# Fitting an antibody to the mixed surface of a Rhizobiaceae toxin

A site that mixes aromatic rings, nonpolar side chains and charged groups poses a problem of balance: a binder must cover the greasy parts while compensating the polar groups for the water they lose. The target here, a toxin from Rhizobiaceae (possibly a single domain of it), spreads such a site across helices, strands and loops. The binder is an antibody Fv. All structures and binding effects described here are computed, not measured.

Target sequence: MKTLIFAPKATADIDHIYDYTDETWGYNQAEEYTFGIRDFCRALSLGERSGRKIDQIKRGYRALAYGSHFIVYRETPTTISIIRVLHQRMNIGGHL

Starting Fv: VH: QVQLVQSGAEVKKPGASVKVSCKGSGYTSNYGSLHWVRQAPGQRLEWIGEIFLELGYTKYNQKFKGRVTLTVDISASTAYMELSSLRSEDTAVYYCARNGNYDELVIWGQGTLVTVSS VL: DVVMTQSPLSLPVTPGEPASISCRSSQSLVDDFGQTKLNWYLQKPGQSPQLLIYGVSNRASGVPDRFSGSGSGTDFTLKISRVEAEDVGVYYCMQTVQIPPTFGQGTKVEIK

Backbone model:
Amino acid sequence: MKTLIFAPKATADIDHIYDYTDETWGYNQAEEYTFGIRDFCRALSLGERSGRKIDQIKRGYRALAYGSHFIVYRETPTTISIIRVLHQRMNIGGHL
Amino acid sequence: QVQLVQSGAEVKKPGASVKVSCKGSGYTSNYGSLHWVRQAPGQRLEWIGEIFLELGYTKYNQKFKGRVTLTVDISASTAYMELSSLRSEDTAVYYCARNGNYDELVIWGQGTLVTVSS
Amino acid sequence: DVVMTQSPLSLPVTPGEPASISCRSSQSLVDDFGQTKLNWYLQKPGQSPQLLIYGVSNRASGVPDRFSGSGSGTDFTLKISRVEAEDVGVYYCMQTVQIPPTFGQGTKVEIK
Repeated sequence: MKTLIFAPKATADIDHIYDYTDETWGYNQAEEYTFGIRDFCRALSLGERSGRKIDQIKRGYRALAYGSHFIVYRETPTTISIIRVLHQRMNIGGHL
Repeated sequence: QVQLVQSGAEVKKPGASVKVSCKGSGYTSNYGSLHWVRQAPGQRLEWIGEIFLELGYTKYNQKFKGRVTLTVDISASTAYMELSSLRSEDTAVYYCARNGNYDELVIWGQGTLVTVSS
Repeated sequence: DVVMTQSPLSLPVTPGEPASISCRSSQSLVDDFGQTKLNWYLQKPGQSPQLLIYGVSNRASGVPDRFSGSGSGTDFTLKISRVEAEDVGVYYCMQTVQIPPTFGQGTKVEIK
């Protein structure tokens, strides 16, 4: 299986999503939603899920949808690197 | 508990502009977005636009492009919608709303009545 | 723009009876990632809209289990298994697949 790596900005994105969800829906939803994000990331490392290529935005990057967010990552033969977790309606290119 | 509190009712003449404020309380995060939606008397809800609070990034309903400007003052936890070149058909209740993680509008302001009359 | 069409537009009900509201879209509400983005709101008299259902069938926090949503593609239904007096108001469906997000005309539910 591939090594799963979270970039510092990706970790911060998840923390911000947690806080936003907690404020909007409460603790249980924040836990459930951010656990789901991390579970999808684990599924990428296990080869159980695969994102779409987004080379038109930035070469070598992929995106996997979860809720209204994209898990933006890079993949090598041995690693999955989670770069950002961004809202689907944001201009992703401006944040990579 | 999270709340969105909007500015008071406005009466405007055709051709004027209006600026409606939406102040957030009960939260500390500026992550995410705020939407603006209006409802003219007896009509359906109509989406105006969205602003991502931390980044200032905007999306607009093309119907209003060129007449609407969404801004945010992060330090005051306040978003603004400015609508220019007002017409009588812009008479409506204007709402701000905060989205959840599935594109749903979860928390709504109380609404601001804008009346455009000569 | 995606046109959302609700039926009926007026729905008088007797308390304790079921109610059913239809929402149809002019195009599929399934996004490129297989998610269906259809929400339901209730606007009680004199109030702001409140979220009832998101993602076709998920009840928002605090929404009673007598409310349920179903459907796929372009055809969606909101059901109230037993209408109560506090359920009166106007119900709207909303799509968020395409910008601009769009709402149905509304269905006014009232006690007869």

The prefixes H: and L: mark the antibody's heavy and light chains, and unprefixed residues belong to the target. Numbering is sequential along each chain. Each variant is made from, and compared with, the best design so far, called the baseline.

## 1. H:D103T

Predicted affinity with H:D103T declines from the baseline. The edit replaces a carboxylate in CDR-H3 with a neutral, branched alcohol. Neither the starting design nor the variant can be placed reliably on the target, so no contact explains the decline.

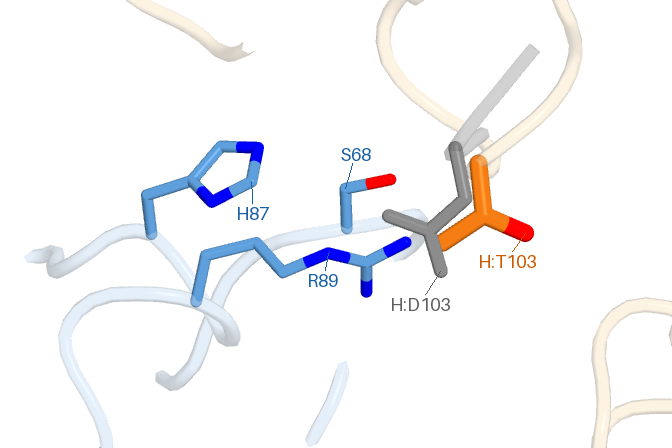
H:D103T, with the old side chain in gray, the new one in orange, and target residues S68, H87 and R89 in blue. These views use one predicted model apiece and draw its polar contacts as dashes; the description keeps to bonds found in a majority of the models.

## 2. H:D103S

What is modeled here is H:D103S, and it appears to impair binding. The binding geometry is again uncertain. Serine lacks threonine's branch yet also falls short, which suggests that the missing charge matters more than shape. H:D103 stays.

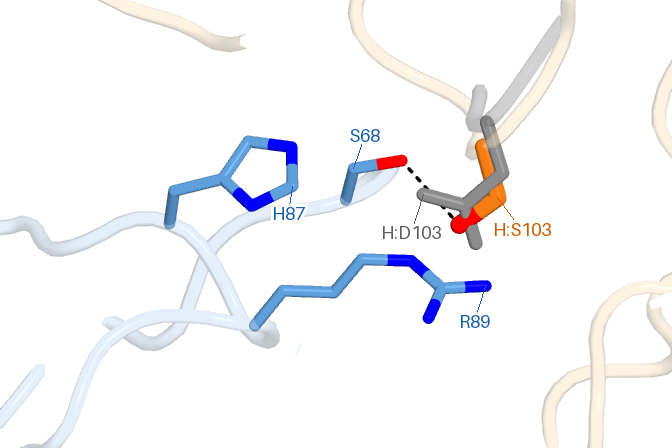
H:D103S beside target residues S68, H87 and R89.

## 3. L:K37S

As far as predicted binding goes, L:K37S is detrimental. A long, positively charged side chain in CDR-L1 becomes short and neutral. Without a trustworthy complex for either form, loss of reach cannot be told from loss of charge. The lysine remains.

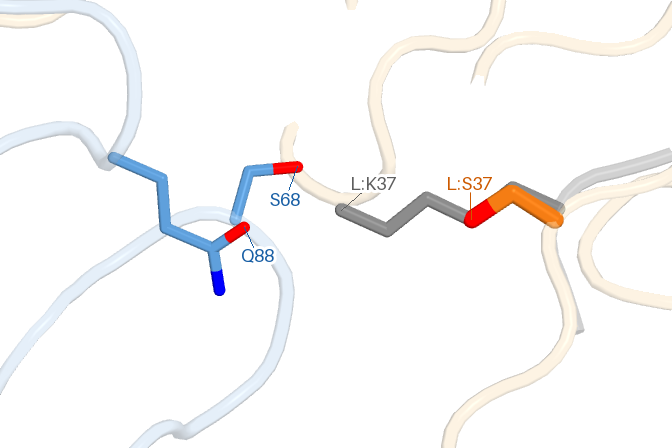
L:K37S with target residues S68 and Q88.

## 4. H:N101Y and L:D31N

Under H:N101Y with L:D31N, interaction with the target is expected to be disfavoured. One edit adds a bulky ring to CDR-H3, and the other neutralizes a charge in CDR-L1. The arrangement of the partners is still unresolved, and neither edit can be blamed individually. Both are dropped.

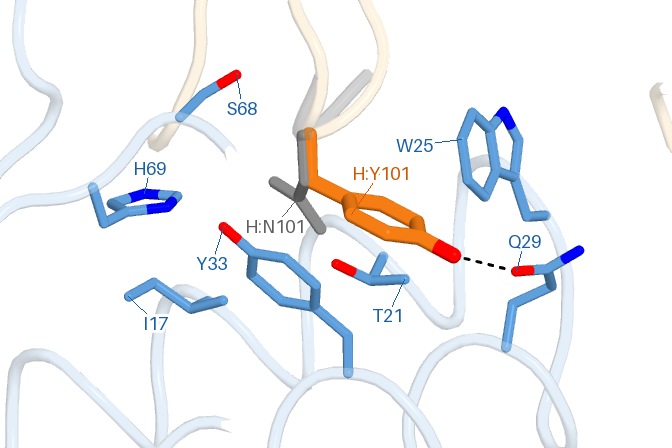
H:N101Y among target residues I17, T21, W25, Q29, Y33, S68 and H69.

## 5. H:N99G

In the H:N99G variant, modeled recognition of the target improves over the baseline. The Fv now takes a well-defined position, with the backbone of H:G99 in CDR-H3 hydrogen bonding to Y20 on a target helix. Glycine may relieve crowding or allow a loop conformation that asparagine resists. The edit is carried forward.

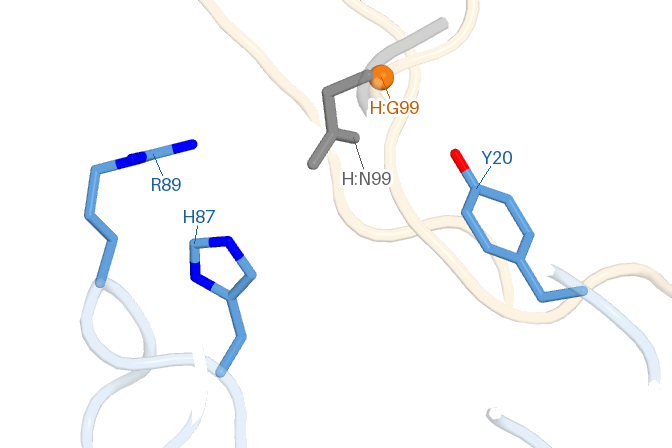
H:N99G with target residues Y20, H87 and R89.

## 6. L:I99R

Computed affinity with L:I99R falls below the baseline. L:I99 in CDR-L3 rests against R89, whereas the arginine variant has no dependable binding geometry. Replacing a nonpolar neighbour of R89 with another positive charge plausibly causes repulsion. Isoleucine is retained.

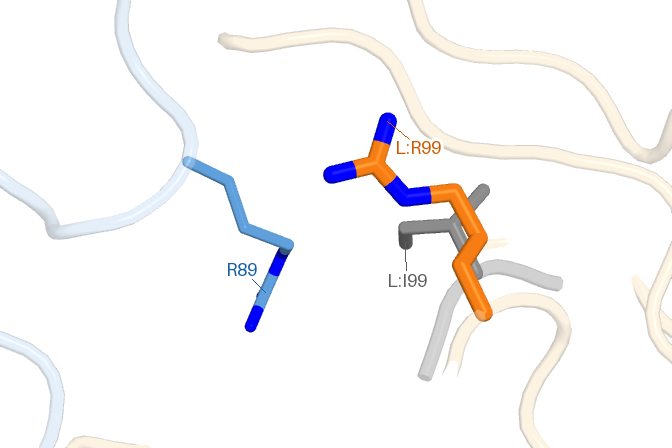
L:I99R next to target residue R89.

## 7. H:L55D

Modeling H:L55D suggests that it enhances binding. In CDR-H2, leucine lies against M90 and H95. Aspartate gives up M90 but keeps contact with H95 and adds a hydrogen bond to it, so a polar partner seems to suit this histidine.

Elsewhere, H:E54 takes up contact with M90 and H:Y102 gains a backbone hydrogen bond to S68, while W25 loses its hydrogen bond with H:E104 and its contact with L:A60. H:L55D joins the baseline.

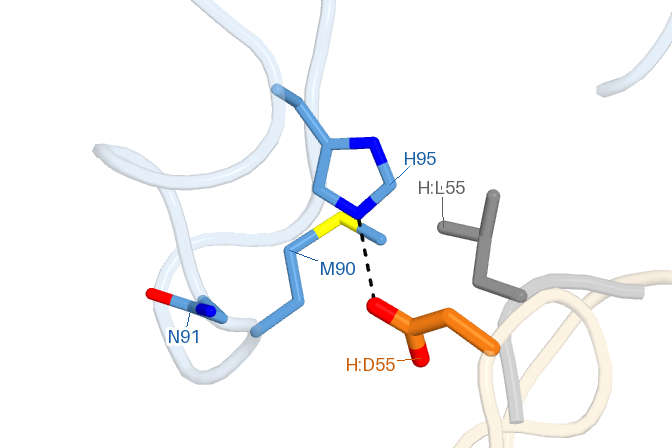
H:L55D near target residues M90, N91 and H95.

## 8. H:F52Y and H:I107T

For predicted binding, H:F52Y with H:I107T is strongly detrimental. In CDR-H2, tyrosine preserves the phenylalanine's contacts with H87, R89 and M90 and adds a hydrogen bond to H87. In CDR-H3, isoleucine touches T24, but threonine finds no lasting partner. H:N101 also meets H69, and L:T96 gains a backbone hydrogen bond to R89.

Added hydrogen bonds thus guarantee nothing. The cost may lie in burying the tyrosine hydroxyl or in losing the isoleucine's packing, but the pair cannot be separated. Neither is kept.

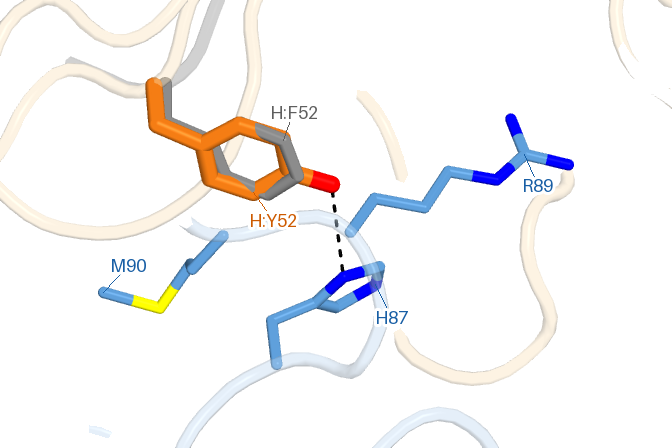
H:F52Y with target residues H87, R89 and M90.

## 9. H:Y57E

Under H:Y57E, interaction with the target is expected to be essentially unaffected. The CDR-H2 tyrosine covers M90 and N91, while glutamate touches only N91 and hydrogen bonds to its backbone. L:A60 and L:S61 gain contact with W25, and H:Y102 loses its backbone bond to S68. These changes seem to cancel, and the baseline stands.

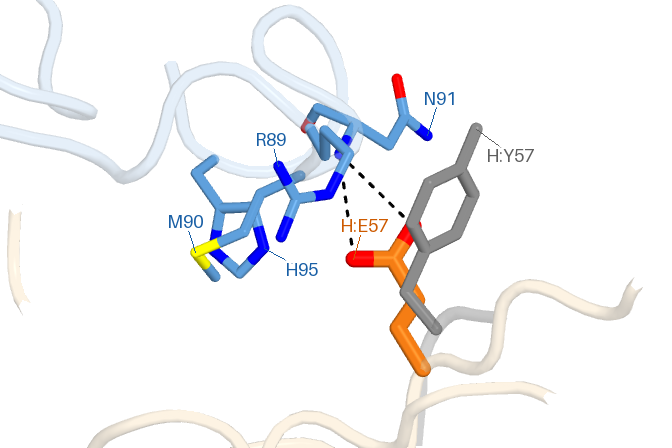
H:Y57E alongside target residues R89, M90, N91 and H95.

## 10. H:V106D

In the H:V106D variant, predicted recognition is far poorer than in the baseline. This CDR-H3 valine sits against T24 and W25, and with aspartate the complex is no longer well defined. A carboxylate is costly to strip of water, and this patch probably offers little in return. The edit is discarded.

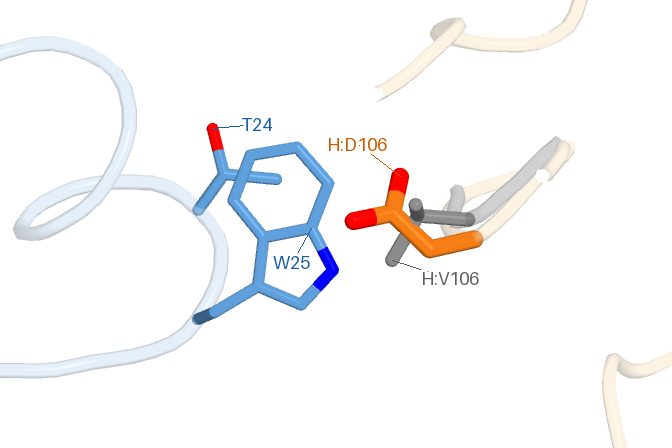
H:V106D laid onto the earlier design's pose, with target residues T24 and W25.

## 11. H:D103T on the current baseline

Predicted affinity with H:D103T again declines, and this time the contacts can be compared. Aspartate forms a salt bridge with R89 and hydrogen bonds to S68 through both side chain and backbone. Threonine keeps the backbone bond but merely leans on R89.

New contacts of H:Y57 with R89 and H:N101 with H69, plus a backbone bond from H:N101 to Y33, do not compensate. Together with the serine result, this points to the value of the negative charge. Aspartate stays.

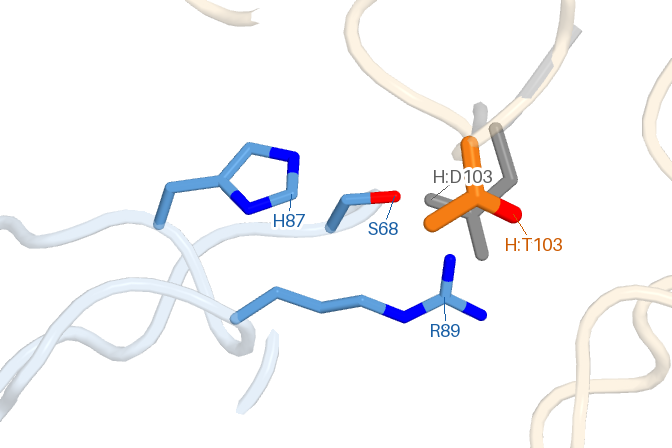
H:D103T shown with target residues S68, H87 and R89.

## 12. L:P101L

The edit modeled here is L:P101L, and it appears to strengthen binding. Neither residue at this CDR-L3 position makes sustained contact with the target, so direct contacts do not explain the gain. H:N101 acquires a backbone hydrogen bond to Y33, hinting that replacing the proline lets neighbouring loops settle differently. The edit enters the baseline.

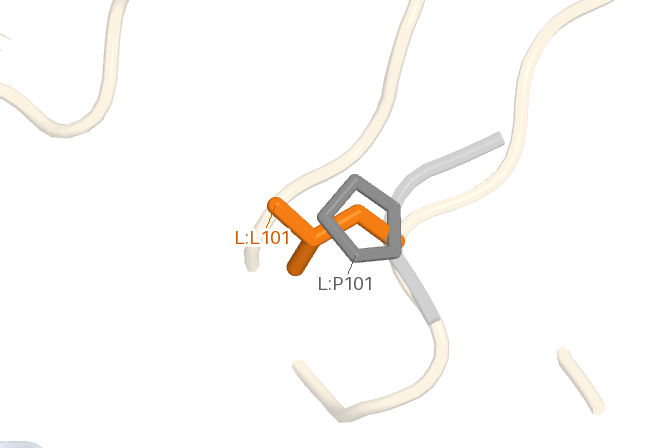
L:P101L, with no target residue close enough to be drawn.

## 13. H:V106I

As far as computed binding goes, H:V106I is about neutral. In the current baseline valine contacts W25, and isoleucine does the same. The extra carbon preserves nonpolar character but reaches nothing new, and the edit is not adopted.

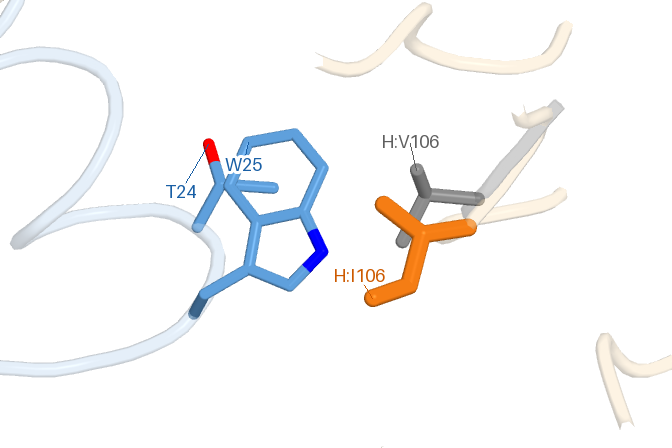
H:V106I beside target residues T24 and W25.

## 14. H:N101G

Under H:N101G, the interaction is predicted to remain much the same. Removing the asparagine side chain costs a hydrogen bond to T21 and packing against Y33, but the backbone bonds to Y33 and S68 survive. H:Y102 gains a hydrogen bond to Y66, and H:E104 and L:L51 come against W25.

The main chain seems to do much of the work here, although the new contacts may offset a loss. The baseline keeps asparagine.

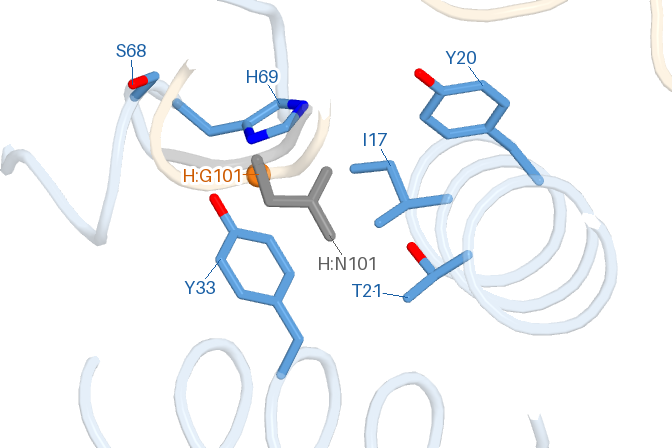
H:N101G among target residues I17, Y20, T21, Y33, S68 and H69.

## 15. H:Y57S and H:V106Y

In the variant combining H:Y57S and H:V106Y, modeled recognition improves over the baseline. H:S57 gives up the ring's contact with M90 and only grazes N91. Where valine meets just W25, H:Y106 spreads across Y20, T24 and W25 and hydrogen bonds to Y20. H:R98 loses contact with Y20, while L:D32 reaches R52 and L:F33 reaches L64.

Broader coverage of the helix is a plausible source of the gain, but neither edit is tested alone. Both are carried forward.

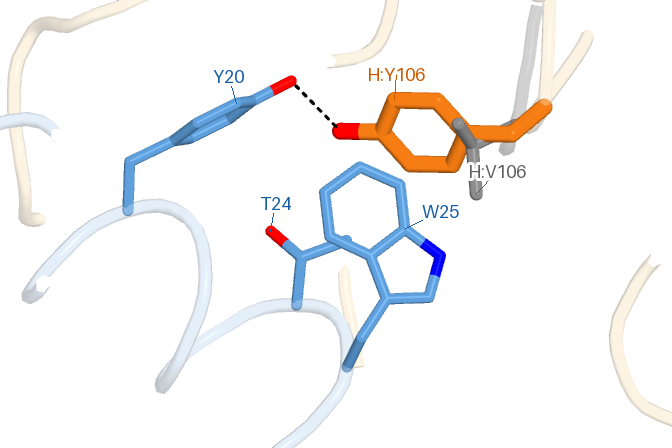
H:V106Y with target residues Y20, T24 and W25.

## 16. L:F33L

Predicted affinity with L:F33L drops steeply from the baseline. The CDR-L1 phenylalanine spans R52, L64, A65 and F70, whereas leucine reaches only A65. Neighbouring L:D32 also loses R52, and a new backbone hydrogen bond from H:S29 to E23 does not make up the difference. Leucine is nonpolar too, so the ring's size and flat shape probably matter. The edit is dropped.

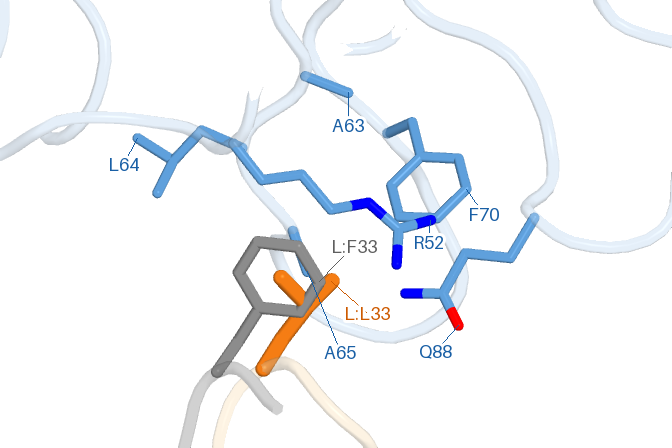
L:F33L amid target residues R52, A63, L64, A65, F70 and Q88.

## The resulting design and the site's preferences

The best design is variant 15, which carries H:L55D, H:Y57S, H:N99G, H:V106Y and L:P101L. It is predicted to bind far better than the starting Fv, with a confidently modeled interface.

Final Fv: VH: QVQLVQSGAEVKKPGASVKVSCKGSGYTSNYGSLHWVRQAPGQRLEWIGEIFLEDGSTKYNQKFKGRVTLTVDISASTAYMELSSLRSEDTAVYYCARGGNYDELYIWGQGTLVTVSS VL: DVVMTQSPLSLPVTPGEPASISCRSSQSLVDDFGQTKLNWYLQKPGQSPQLLIYGVSNRASGVPDRFSGSGSGTDFTLKISRVEAEDVGVYYCMQTVQIPLTFGQGTKVEIK

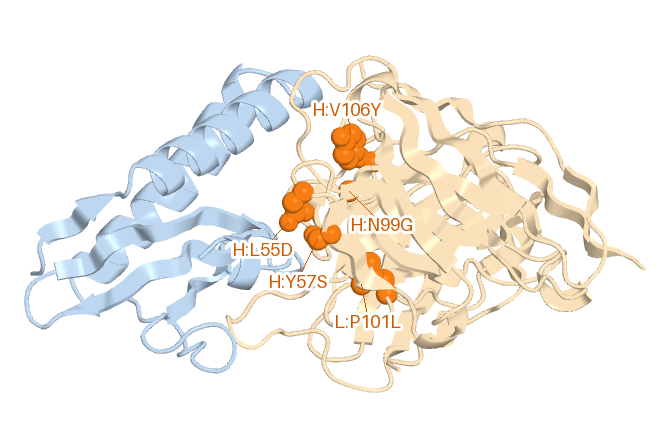
The whole final complex, with the target in pale blue, the binder in pale orange, and side chains that differ from the start as orange spheres.

The predictions favour an aromatic ring at L:33 over the patch formed by L64, A65 and F70. Along the helix bearing Y20, T24 and W25, they favour glycine at H:99 and a nonpolar or aromatic residue at H:106, where tyrosine, accompanied by H:S57, fares best. They also favour aspartate at H:103 to pair with R89 and at H:55 to bond to H95. Isoleucine suits L:99, beside R89, and lysine suits L:37, which hydrogen bonds to Q88 in the final model. Leucine at L:101 seems to help indirectly, while H:57 tolerates glutamate and H:101 tolerates glycine.

The predictions argue against neutralizing H:103, placing a positive charge at L:99 or a negative one at H:106, replacing the ring at L:33 with leucine, and combining H:F52Y with H:I107T or H:N101Y with L:D31N.